# Mutating an antibody Fv against a DUF1580 domain-containing protein

The antibody covered a mixed surface on its target, a DUF1580 domain-containing protein from a Planctomycetaceae bacterium. The heavy chain (HC) lay over a helical tryptophan and a neighbouring hydrophobic strand, while the acidic loops of the light chain (LC) faced a cluster of arginines. All structures and binding outcomes here were computed, and none was measured.

Target sequence: MSIANAETKDLIPLNQAIRTEIPGEPSASTTWRWITRGLAPADDSEPRIRLAVVFVGRQCFTTRSAIREFMERATQARLARMARTQQRSTDVTDAELTAAGLRKPR

Starting design: VH: QVHLVQSGAEVKEPGSSVTVSCKASGGSSIIYETSWVRQAPGQGLEWMGGIDPFFGFTTSAQRFQGRVTFTADESTTTVYMDLSSLRSDDTAVYYCARHDVYVSSFSTQEQDDRKISWGQGTLVTVSS VL: EIVMTQSPATLSLSSGERATLSCRASRSIENDLAWYQQKPGQAPRLLIYDASKRATGFSARFAGSGSGTEFTLTISSLQSEDSAIYYCQQDYDDSFYTFGQGTKVEIK

The predicted pose of the binder on its target:
Amino acid sequence: MSIANAETKDLIPLNQAIRTEIPGEPSASTTWRWITRGLAPADDSEPRIRLAVVFVGRQCFTTRSAIREFMERATQARLARMARTQQRSTDVTDAELTAAGLRKPR
Amino acid sequence: QVHLVQSGAEVKEPGSSVTVSCKASGGSSIIYETSWVRQAPGQGLEWMGGIDPFFGFTTSAQRFQGRVTFTADESTTTVYMDLSSLRSDDTAVYYCARHDVYVSSFSTQEQDDRKISWGQGTLVTVSS
Amino acid sequence: EIVMTQSPATLSLSSGERATLSCRASRSIENDLAWYQQKPGQAPRLLIYDASKRATGFSARFAGSGSGTEFTLTISSLQSEDSAIYYCQQDYDDSFYTFGQGTKVEIK
Repeated sequence: MSIANAETKDLIPLNQAIRTEIPGEPSASTTWRWITRGLAPADDSEPRIRLAVVFVGRQCFTTRSAIREFMERATQARLARMARTQQRSTDVTDAELTAAGLRKPR
Repeated sequence: QVHLVQSGAEVKEPGSSVTVSCKASGGSSIIYETSWVRQAPGQGLEWMGGIDPFFGFTTSAQRFQGRVTFTADESTTTVYMDLSSLRSDDTAVYYCARHDVYVSSFSTQEQDDRKISWGQGTLVTVSS
Repeated sequence: EIVMTQSPATLSLSSGERATLSCRASRSIENDLAWYQQKPGQAPRLLIYDASKRATGFSARFAGSGSGTEFTLTISSLQSEDSAIYYCQQDYDDSFYTFGQGTKVEIK
């Protein structure tokens, strides 16, 4: 994802955006991790999931759309990885997992 | 390519403090993180903590909290580890390890590859 | 704290053999696992990151695999220069990174 096409008026300072657009108020170190190393992708062969930002001098900015896209991609990746981990468990019924949203039907 | 040079070996008395420096050259990124890892003689690697000078973040492993401080001097491209209240089991080789990040002013640049540069290590011996 | 456990402690094999090193995390770390190679008197070198990605400059003989709690480093055709201690490290926890205790690989 590229933030290069964002208009200046859509840029929000990262610290402000974190407080207003992301639930749970992640720590500064967590937010830094999202920008630099990123989160595990759904498939290990894919690029890591990073929050798109732009730096102006020492200030760091993002956009609401970048945050939304990051959260959507991160959520889908985590669900995919959880589903692979649970494939080894045969003791929990598929119906119960599907009803809880923890496992898709086969 | 970043090269890291650490300060020389030190012999310390119990209860004292030590400062190990890690000077970088050849790096082009202003955004980086530096970790500190130690290794007691004949033992494995132990992560101590790290610093991100651009954002001013530091972290330390809980077992060192209260005894370790990380600082940076960007004008000399040097980071420092200060370890206080030294004990004989702090005898170890102390390494700095640095990971650079590249960013453009109006775009996020995807990082190609994870590269870590290591200092040569600094032996700190705490007499018993 | 996430505890990383490596096995075996020492692996002695002949040149050309396949080496398999195991690393287990005490809870899921997804794919946030690195492998380091350390030779005597030297600093460690990053070998594998993100569980399966080989660092630049390393031979395809080295392969990492696994996710969640169980990870494997494989050396497909062991060479004399591969004699070293190999450490796994998790970097899943933003505040604490931990190493396994190491696996020493020796050539008979």

Numbering is sequential along each chain. Binder residues carry HC or LC, and all others belong to the target. Each round was compared with the working design, the best predicted binder up to that point.

## Round 1: HC I31L/G56D

With HC I31L/G56D, predicted binding deteriorated versus the starting design. HC Ile31 had rested against target Trp32 and Phe55, while HC Gly56 had no consistent contact. The variant could not be placed reliably on the target, so contacts could not explain the loss. Both mutations were dropped.

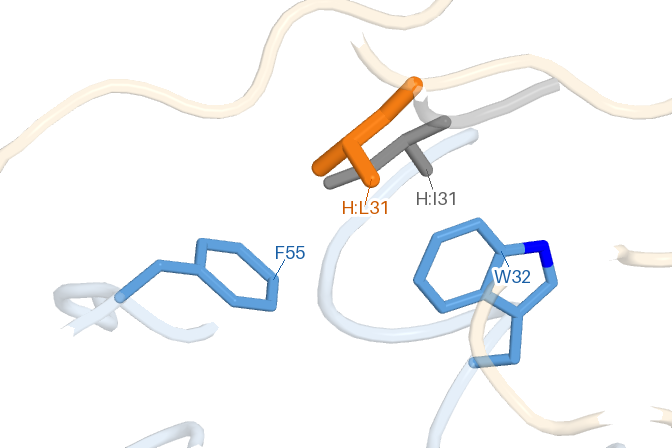
HC I31L is shown beside target Trp32 and Phe55, with the old side chain gray, the new one orange and target residues blue. Throughout, dashed lines are the polar contacts of just the one model drawn; the text goes by what most predictions agree on, which may be fewer bonds.

## Round 2: HC S104A/E110P/D113E

Variant HC S104A/E110P/D113E was predicted to enhance affinity and became the working design. Unlike the serine before it, HC Ala104 engaged the target, touching Arg50 and forming a backbone-to-backbone hydrogen bond with Val53. HC Pro110 replaced a salt bridge to Arg50 with packing, and HC Glu113 remained unengaged. Nearby, HC Phe106 gained contacts with Ala52, Val53 and Thr62. Together, the mutations may have seated CDR-H3 better along the target strand.

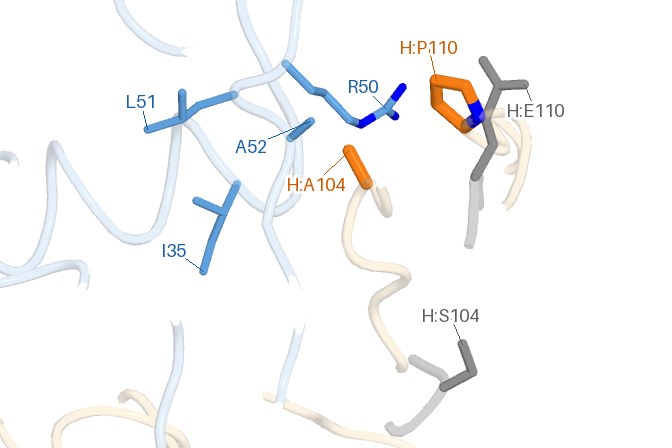
HC S104A/E110P is shown with target Ile35, Arg50, Leu51 and Ala52, the old binder superimposed on the new pose.

## Round 3: HC H99E/R114I

HC H99E/R114I was predicted to disfavor complex formation and was discarded. HC Arg114 had lain against target Arg37 despite their like charges, and HC His99 had no stable partner. Removing that repulsion looked chemically reasonable, but the variant's placement was too uncertain to reveal what went amiss.

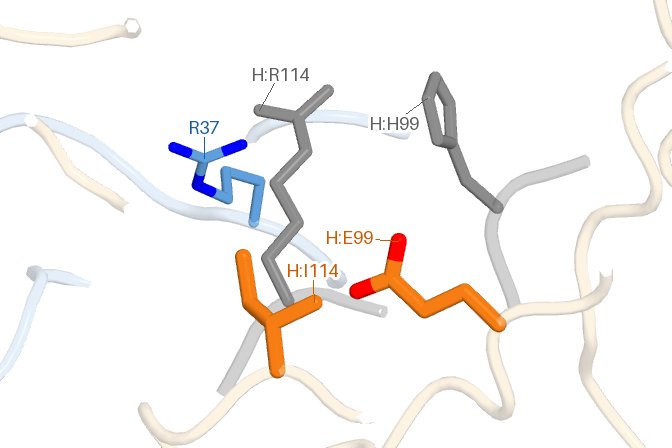
HC H99E/R114I is shown with target Arg37.

## Round 4: HC P53I/F55W

The HC P53I/F55W variant, set against the working design, was modelled as a roughly equivalent binder. HC Trp55 kept the phenylalanine's contact with target Trp32 and also reached Leu14, while HC Ile53 stayed off the target. The larger ring seemed tolerated, but neither mutation was kept.

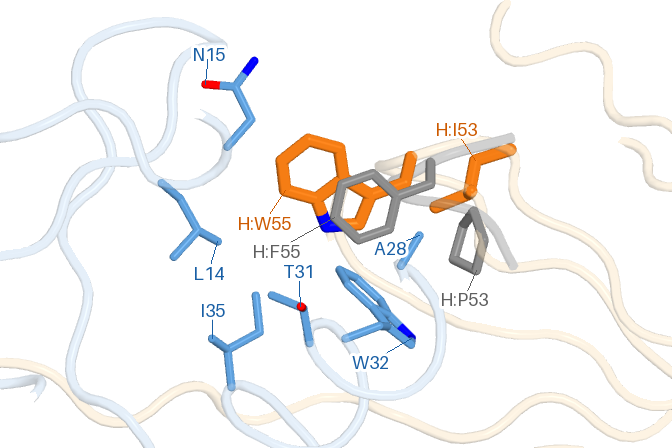
HC P53I/F55W is shown with target Leu14, Ala28, Trp32 and Ile35.

## Round 5: HC D52T/V101F

Carrying HC D52T/V101F, the Fv was predicted to bind far more readily, and it became the working design. HC Val101 had touched only target Thr36, whereas HC Phe101 spanned Trp32, Thr36 and Arg37. An aromatic ring suits such a site, since it can pack against both an indole and a flat guanidinium group. HC Thr52 gave up the aspartate's hydrogen bond to Trp32 but stayed against it.

LC Asp91 and LC Tyr97 also gained hydrogen bonds to Arg37, LC Tyr92 gained one to Arg33, and HC Arg114 no longer crowded Arg37. The large gain may have reflected this whole rearrangement.

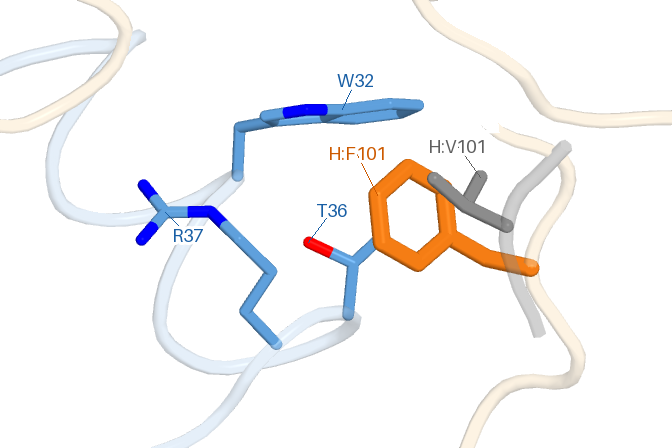
HC V101F is shown with target Trp32, Thr36 and Arg37.

## Round 6: HC F106W/LC N31D

With HC F106W/LC N31D, computed binding deteriorated, and the pair was dropped. HC Phe106 had contacted target Met1, Ala52, Val54 and Thr63, but tryptophan retained only Val54. LC Asp31 lost the asparagine's hydrogen bonds to Asp44 and Arg48 and put a negative charge beside Asp44. Poorer fit, repulsion or both could have been responsible.

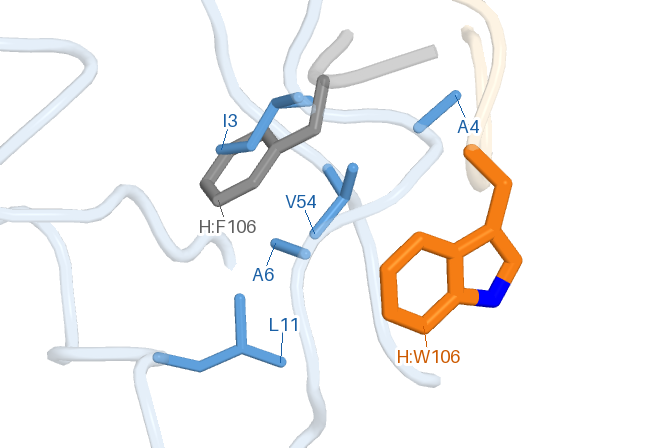
HC F106W is shown with target Ile3, Leu11 and Val54, the old binder superimposed on the new pose.

## Round 7: HC Y102E/LC D50V

Variant HC Y102E/LC D50V was modelled as affinity-enhancing and was carried forward. HC Glu102 only grazed target Arg50, where the tyrosine had made no lasting contact. LC Val50 still lay against Arg48 but lost the salt bridge. Elsewhere, LC Asp93 gained a backbone hydrogen bond to Arg37, LC Asp94 lost its packing on Arg33, and HC Arg114 approached the like-charged Arg48. These mixed changes did not clearly explain the gain.

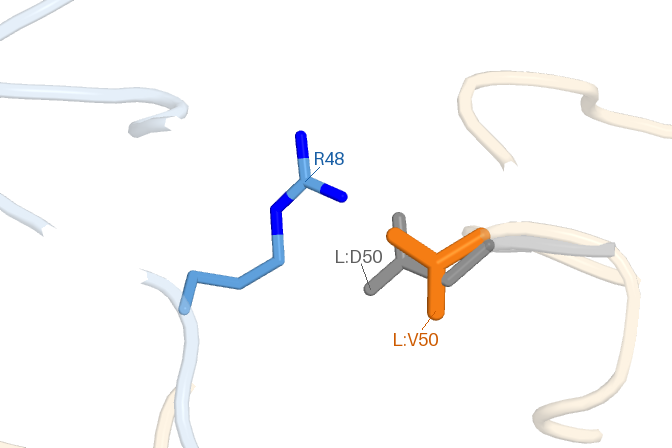
LC D50V is shown with target Arg48.

## Round 8: HC I31Y/S105T

HC I31Y/S105T was predicted to leave complex formation largely unaffected and was not kept. HC Tyr31 held on to target Phe55 but exchanged the Trp32 contact for a hydrogen bond to the Gly57 backbone, perhaps an even trade. HC Thr105, like the serine, merely brushed the target.

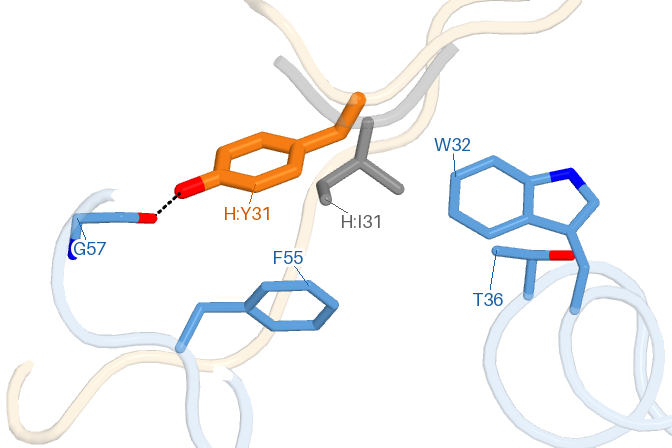
HC I31Y is shown with target Trp32, Thr36, Phe55 and Gly57.

## Round 9: HC F55T/A104I

The HC F55T/A104I variant was a weaker predicted binder than the working design and was rejected. HC Phe55 had by then covered target Leu14, Ala28, Thr31, Trp32 and Ile35, of which threonine reached only Trp32. HC Ile104 leaned on Arg50 but lacked the alanine's backbone bond to Val53. Either the uncovered hydrophobic patch or the lost backbone pairing could have mattered.

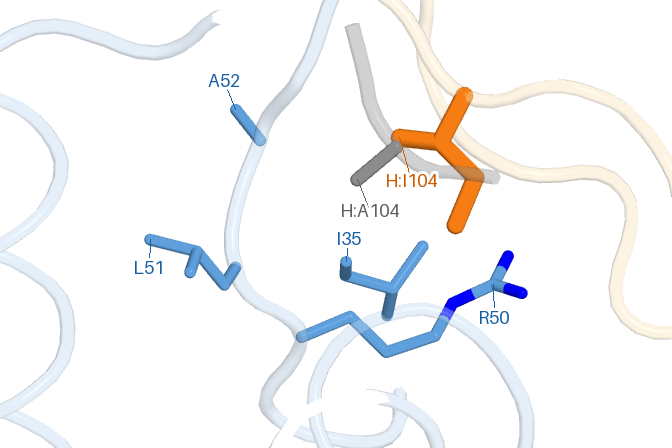
HC A104I is shown with target Ile35, Arg50, Leu51 and Ala52.

## Round 10: HC Q111P/LC V50D

Carrying HC Q111P/LC V50D, the Fv was expected to bind about as before, so the working design stood. LC Asp50 recovered its salt bridge to target Arg48, LC Asp93 lost its bond to Arg37, and HC Pro111 only skimmed Arg50. This hinted that LC Val50 was not essential to the gain in round 7, although the proline could have masked a difference.

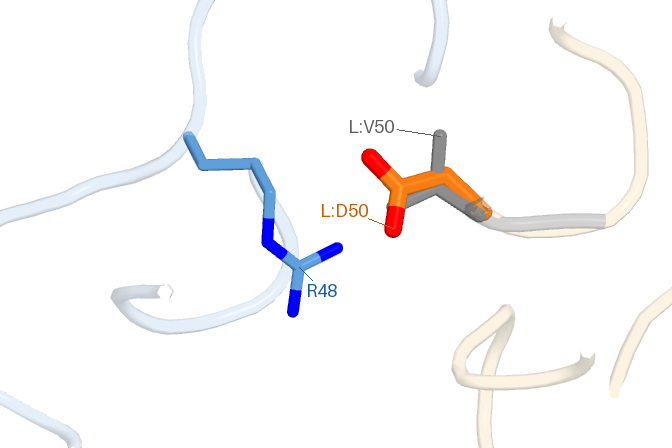
LC V50D is shown with target Arg48.

## Round 11: HC T108H/K115D

With HC T108H/K115D, predicted binding held steady. Neither position engaged the target consistently before or after, which may be why even a charge reversal made little difference. Neither mutation was retained.

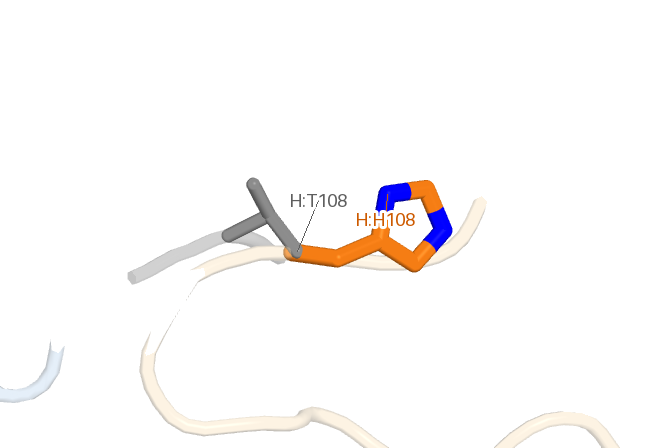
HC T108H is shown with no target residue near enough to draw.

## Round 12: HC S105T/LC S95P

Variant HC S105T/LC S95P was computed to preserve affinity and was set aside. HC Thr105 stayed at the fringe of target Ala52 and Val53, while LC Pro95 sat more firmly on Ser29 than the serine had. Losses elsewhere, including LC Glu30 packing against Ala40 and Arg81, may have offset this.

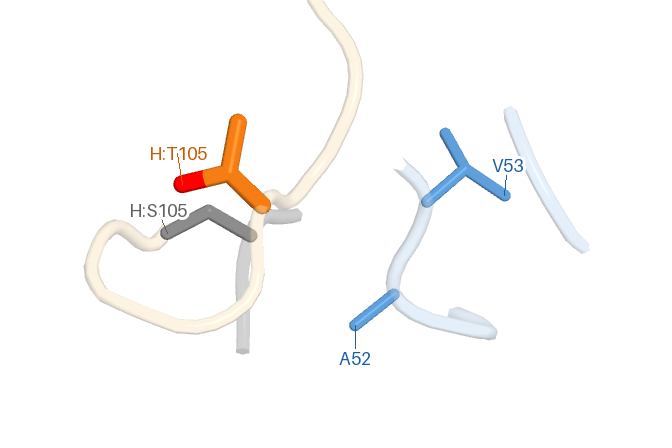
HC S105T is shown with target Ala52 and Val53.

## Round 13: HC Y32N/HC V103E/LC D32G

HC Y32N/HC V103E/LC D32G was expected to disfavor complex formation and was dropped. HC Val103 had nestled among target Ile35, Val53 and Phe55, whereas glutamate kept only Phe55. LC Gly32 lost the aspartate's salt bridges to Arg33 and Arg48, and HC Asn32 remained marginal to Trp32. A charge on a hydrophobic patch and the missing ion pairs were both plausible causes.

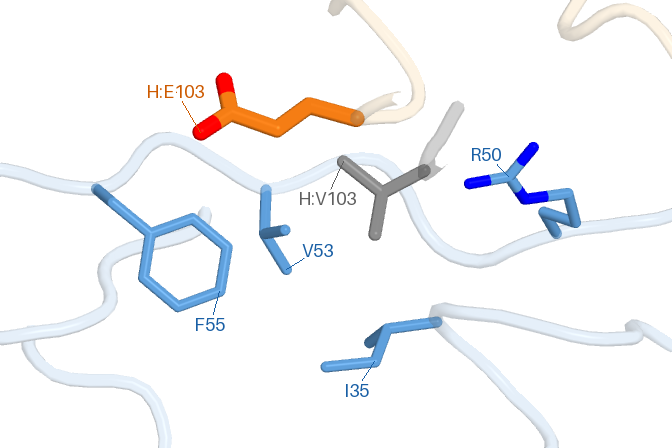
HC V103E is shown with target Ile35, Arg50, Val53 and Phe55.

## Round 14: HC E102D/F106M

The HC E102D/F106M variant was a comparable predicted binder to the working design and was not adopted. HC Asp102 lost the faint contact with target Arg50. HC Phe106 had touched Leu11, Ala52, Val53, Val54, Thr62, Thr63 and Ala66, yet methionine kept only Ala52. The contacts did not explain why this cost so little.

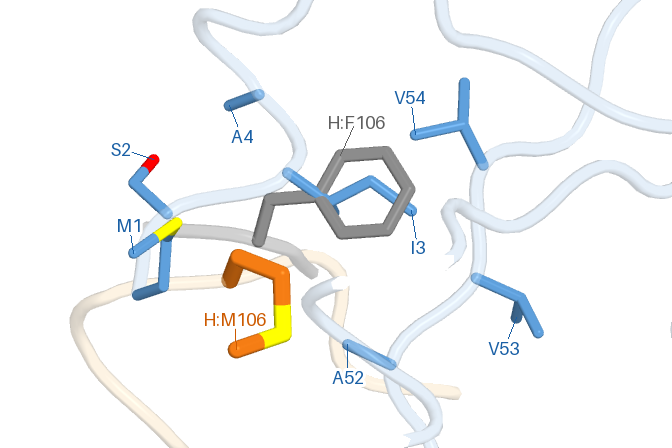
HC F106M is shown with target Met1 through Ala4 and Ala52 through Val54.

## Round 15: HC E33D/LC Y97A

Carrying HC E33D/LC Y97A, the Fv was predicted to bind much as before, and the working design was unchanged. LC Ala97 lost the tyrosine's hydrogen bond and packing with target Arg37. However, HC Asp33 kept the bond to Trp32 and added a salt bridge to Arg37, which HC His99 now also engaged. The heavy chain may thus have compensated for the light.

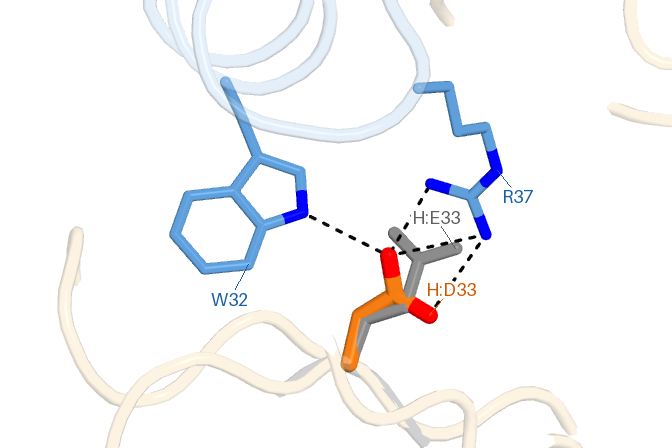
HC E33D is shown with target Trp32 and Arg37.

## Round 16: HC Y32F/F101V

With HC Y32F/F101V, modelled binding deteriorated, and the pair was rejected. HC Val101 touched target Trp32 and Thr36 but no longer reached Arg37, and HC Phe55 slipped off Ala28 and Thr31. HC Phe32 remained as peripheral as the tyrosine. Losing the ring of HC Phe101 therefore seemed the likelier cause, though it was not tested alone.

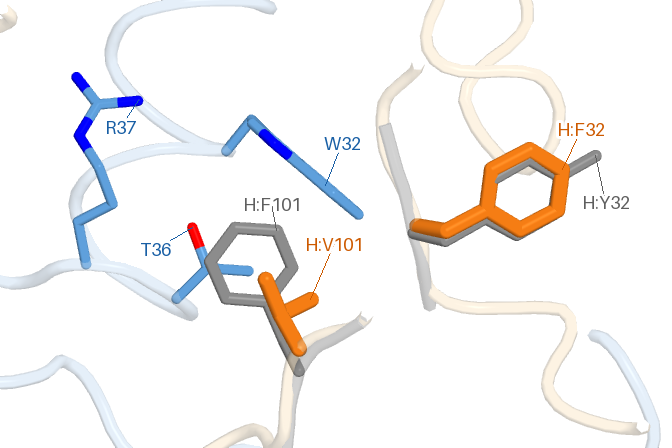
HC Y32F/F101V is shown with target Trp32, Thr36 and Arg37.

## The final design

The best design came from round 7 and carried HC D52T/V101F/Y102E/S104A/E110P/D113E and LC D50V. It was predicted to bind far better than the start, with moderate confidence in the modelled interface.

Final sequence: VH: QVHLVQSGAEVKEPGSSVTVSCKASGGSSIIYETSWVRQAPGQGLEWMGGITPFFGFTTSAQRFQGRVTFTADESTTTVYMDLSSLRSDDTAVYYCARHDFEVASFSTQPQDERKISWGQGTLVTVSS VL: EIVMTQSPATLSLSSGERATLSCRASRSIENDLAWYQQKPGQAPRLLIYVASKRATGFSARFAGSGSGTEFTLTISSLQSEDSAIYYCQQDYDDSFYTFGQGTKVEIK

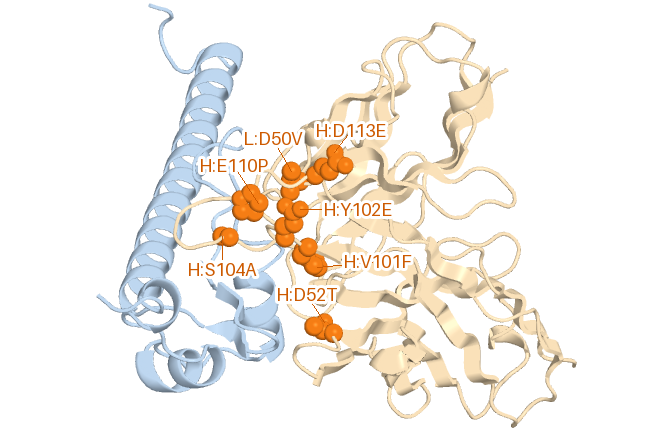
The final complex is shown with the target pale blue, the binder pale orange and side chains that differ from the start as orange spheres.

## What this target wants from a binder

The predictions favored aromatic cover around target Trp32, with phenylalanine or tryptophan at HC 55 and a phenylalanine at HC 101 reaching Arg37. Along the target strand they favored hydrophobic HC Val103 and small HC Ala104, whose backbone paired with Val53. HC Phe106 packed broadly there, although methionine was tolerated.

Against the arginine cluster, the favored designs kept acidic LC Glu30, LC Asp32, LC Asp91 and LC Asp94, with neutral LC Asn31 beside target Asp44. LC 50 accepted valine or aspartate.

Because mutations came in groups, the cautions are inferences. The predictions argued against shrinking HC 55 or HC 101, charging HC 103, placing isoleucine at HC 104 or tryptophan at HC 106, removing the acid at LC 32, and adding one next to target Asp44.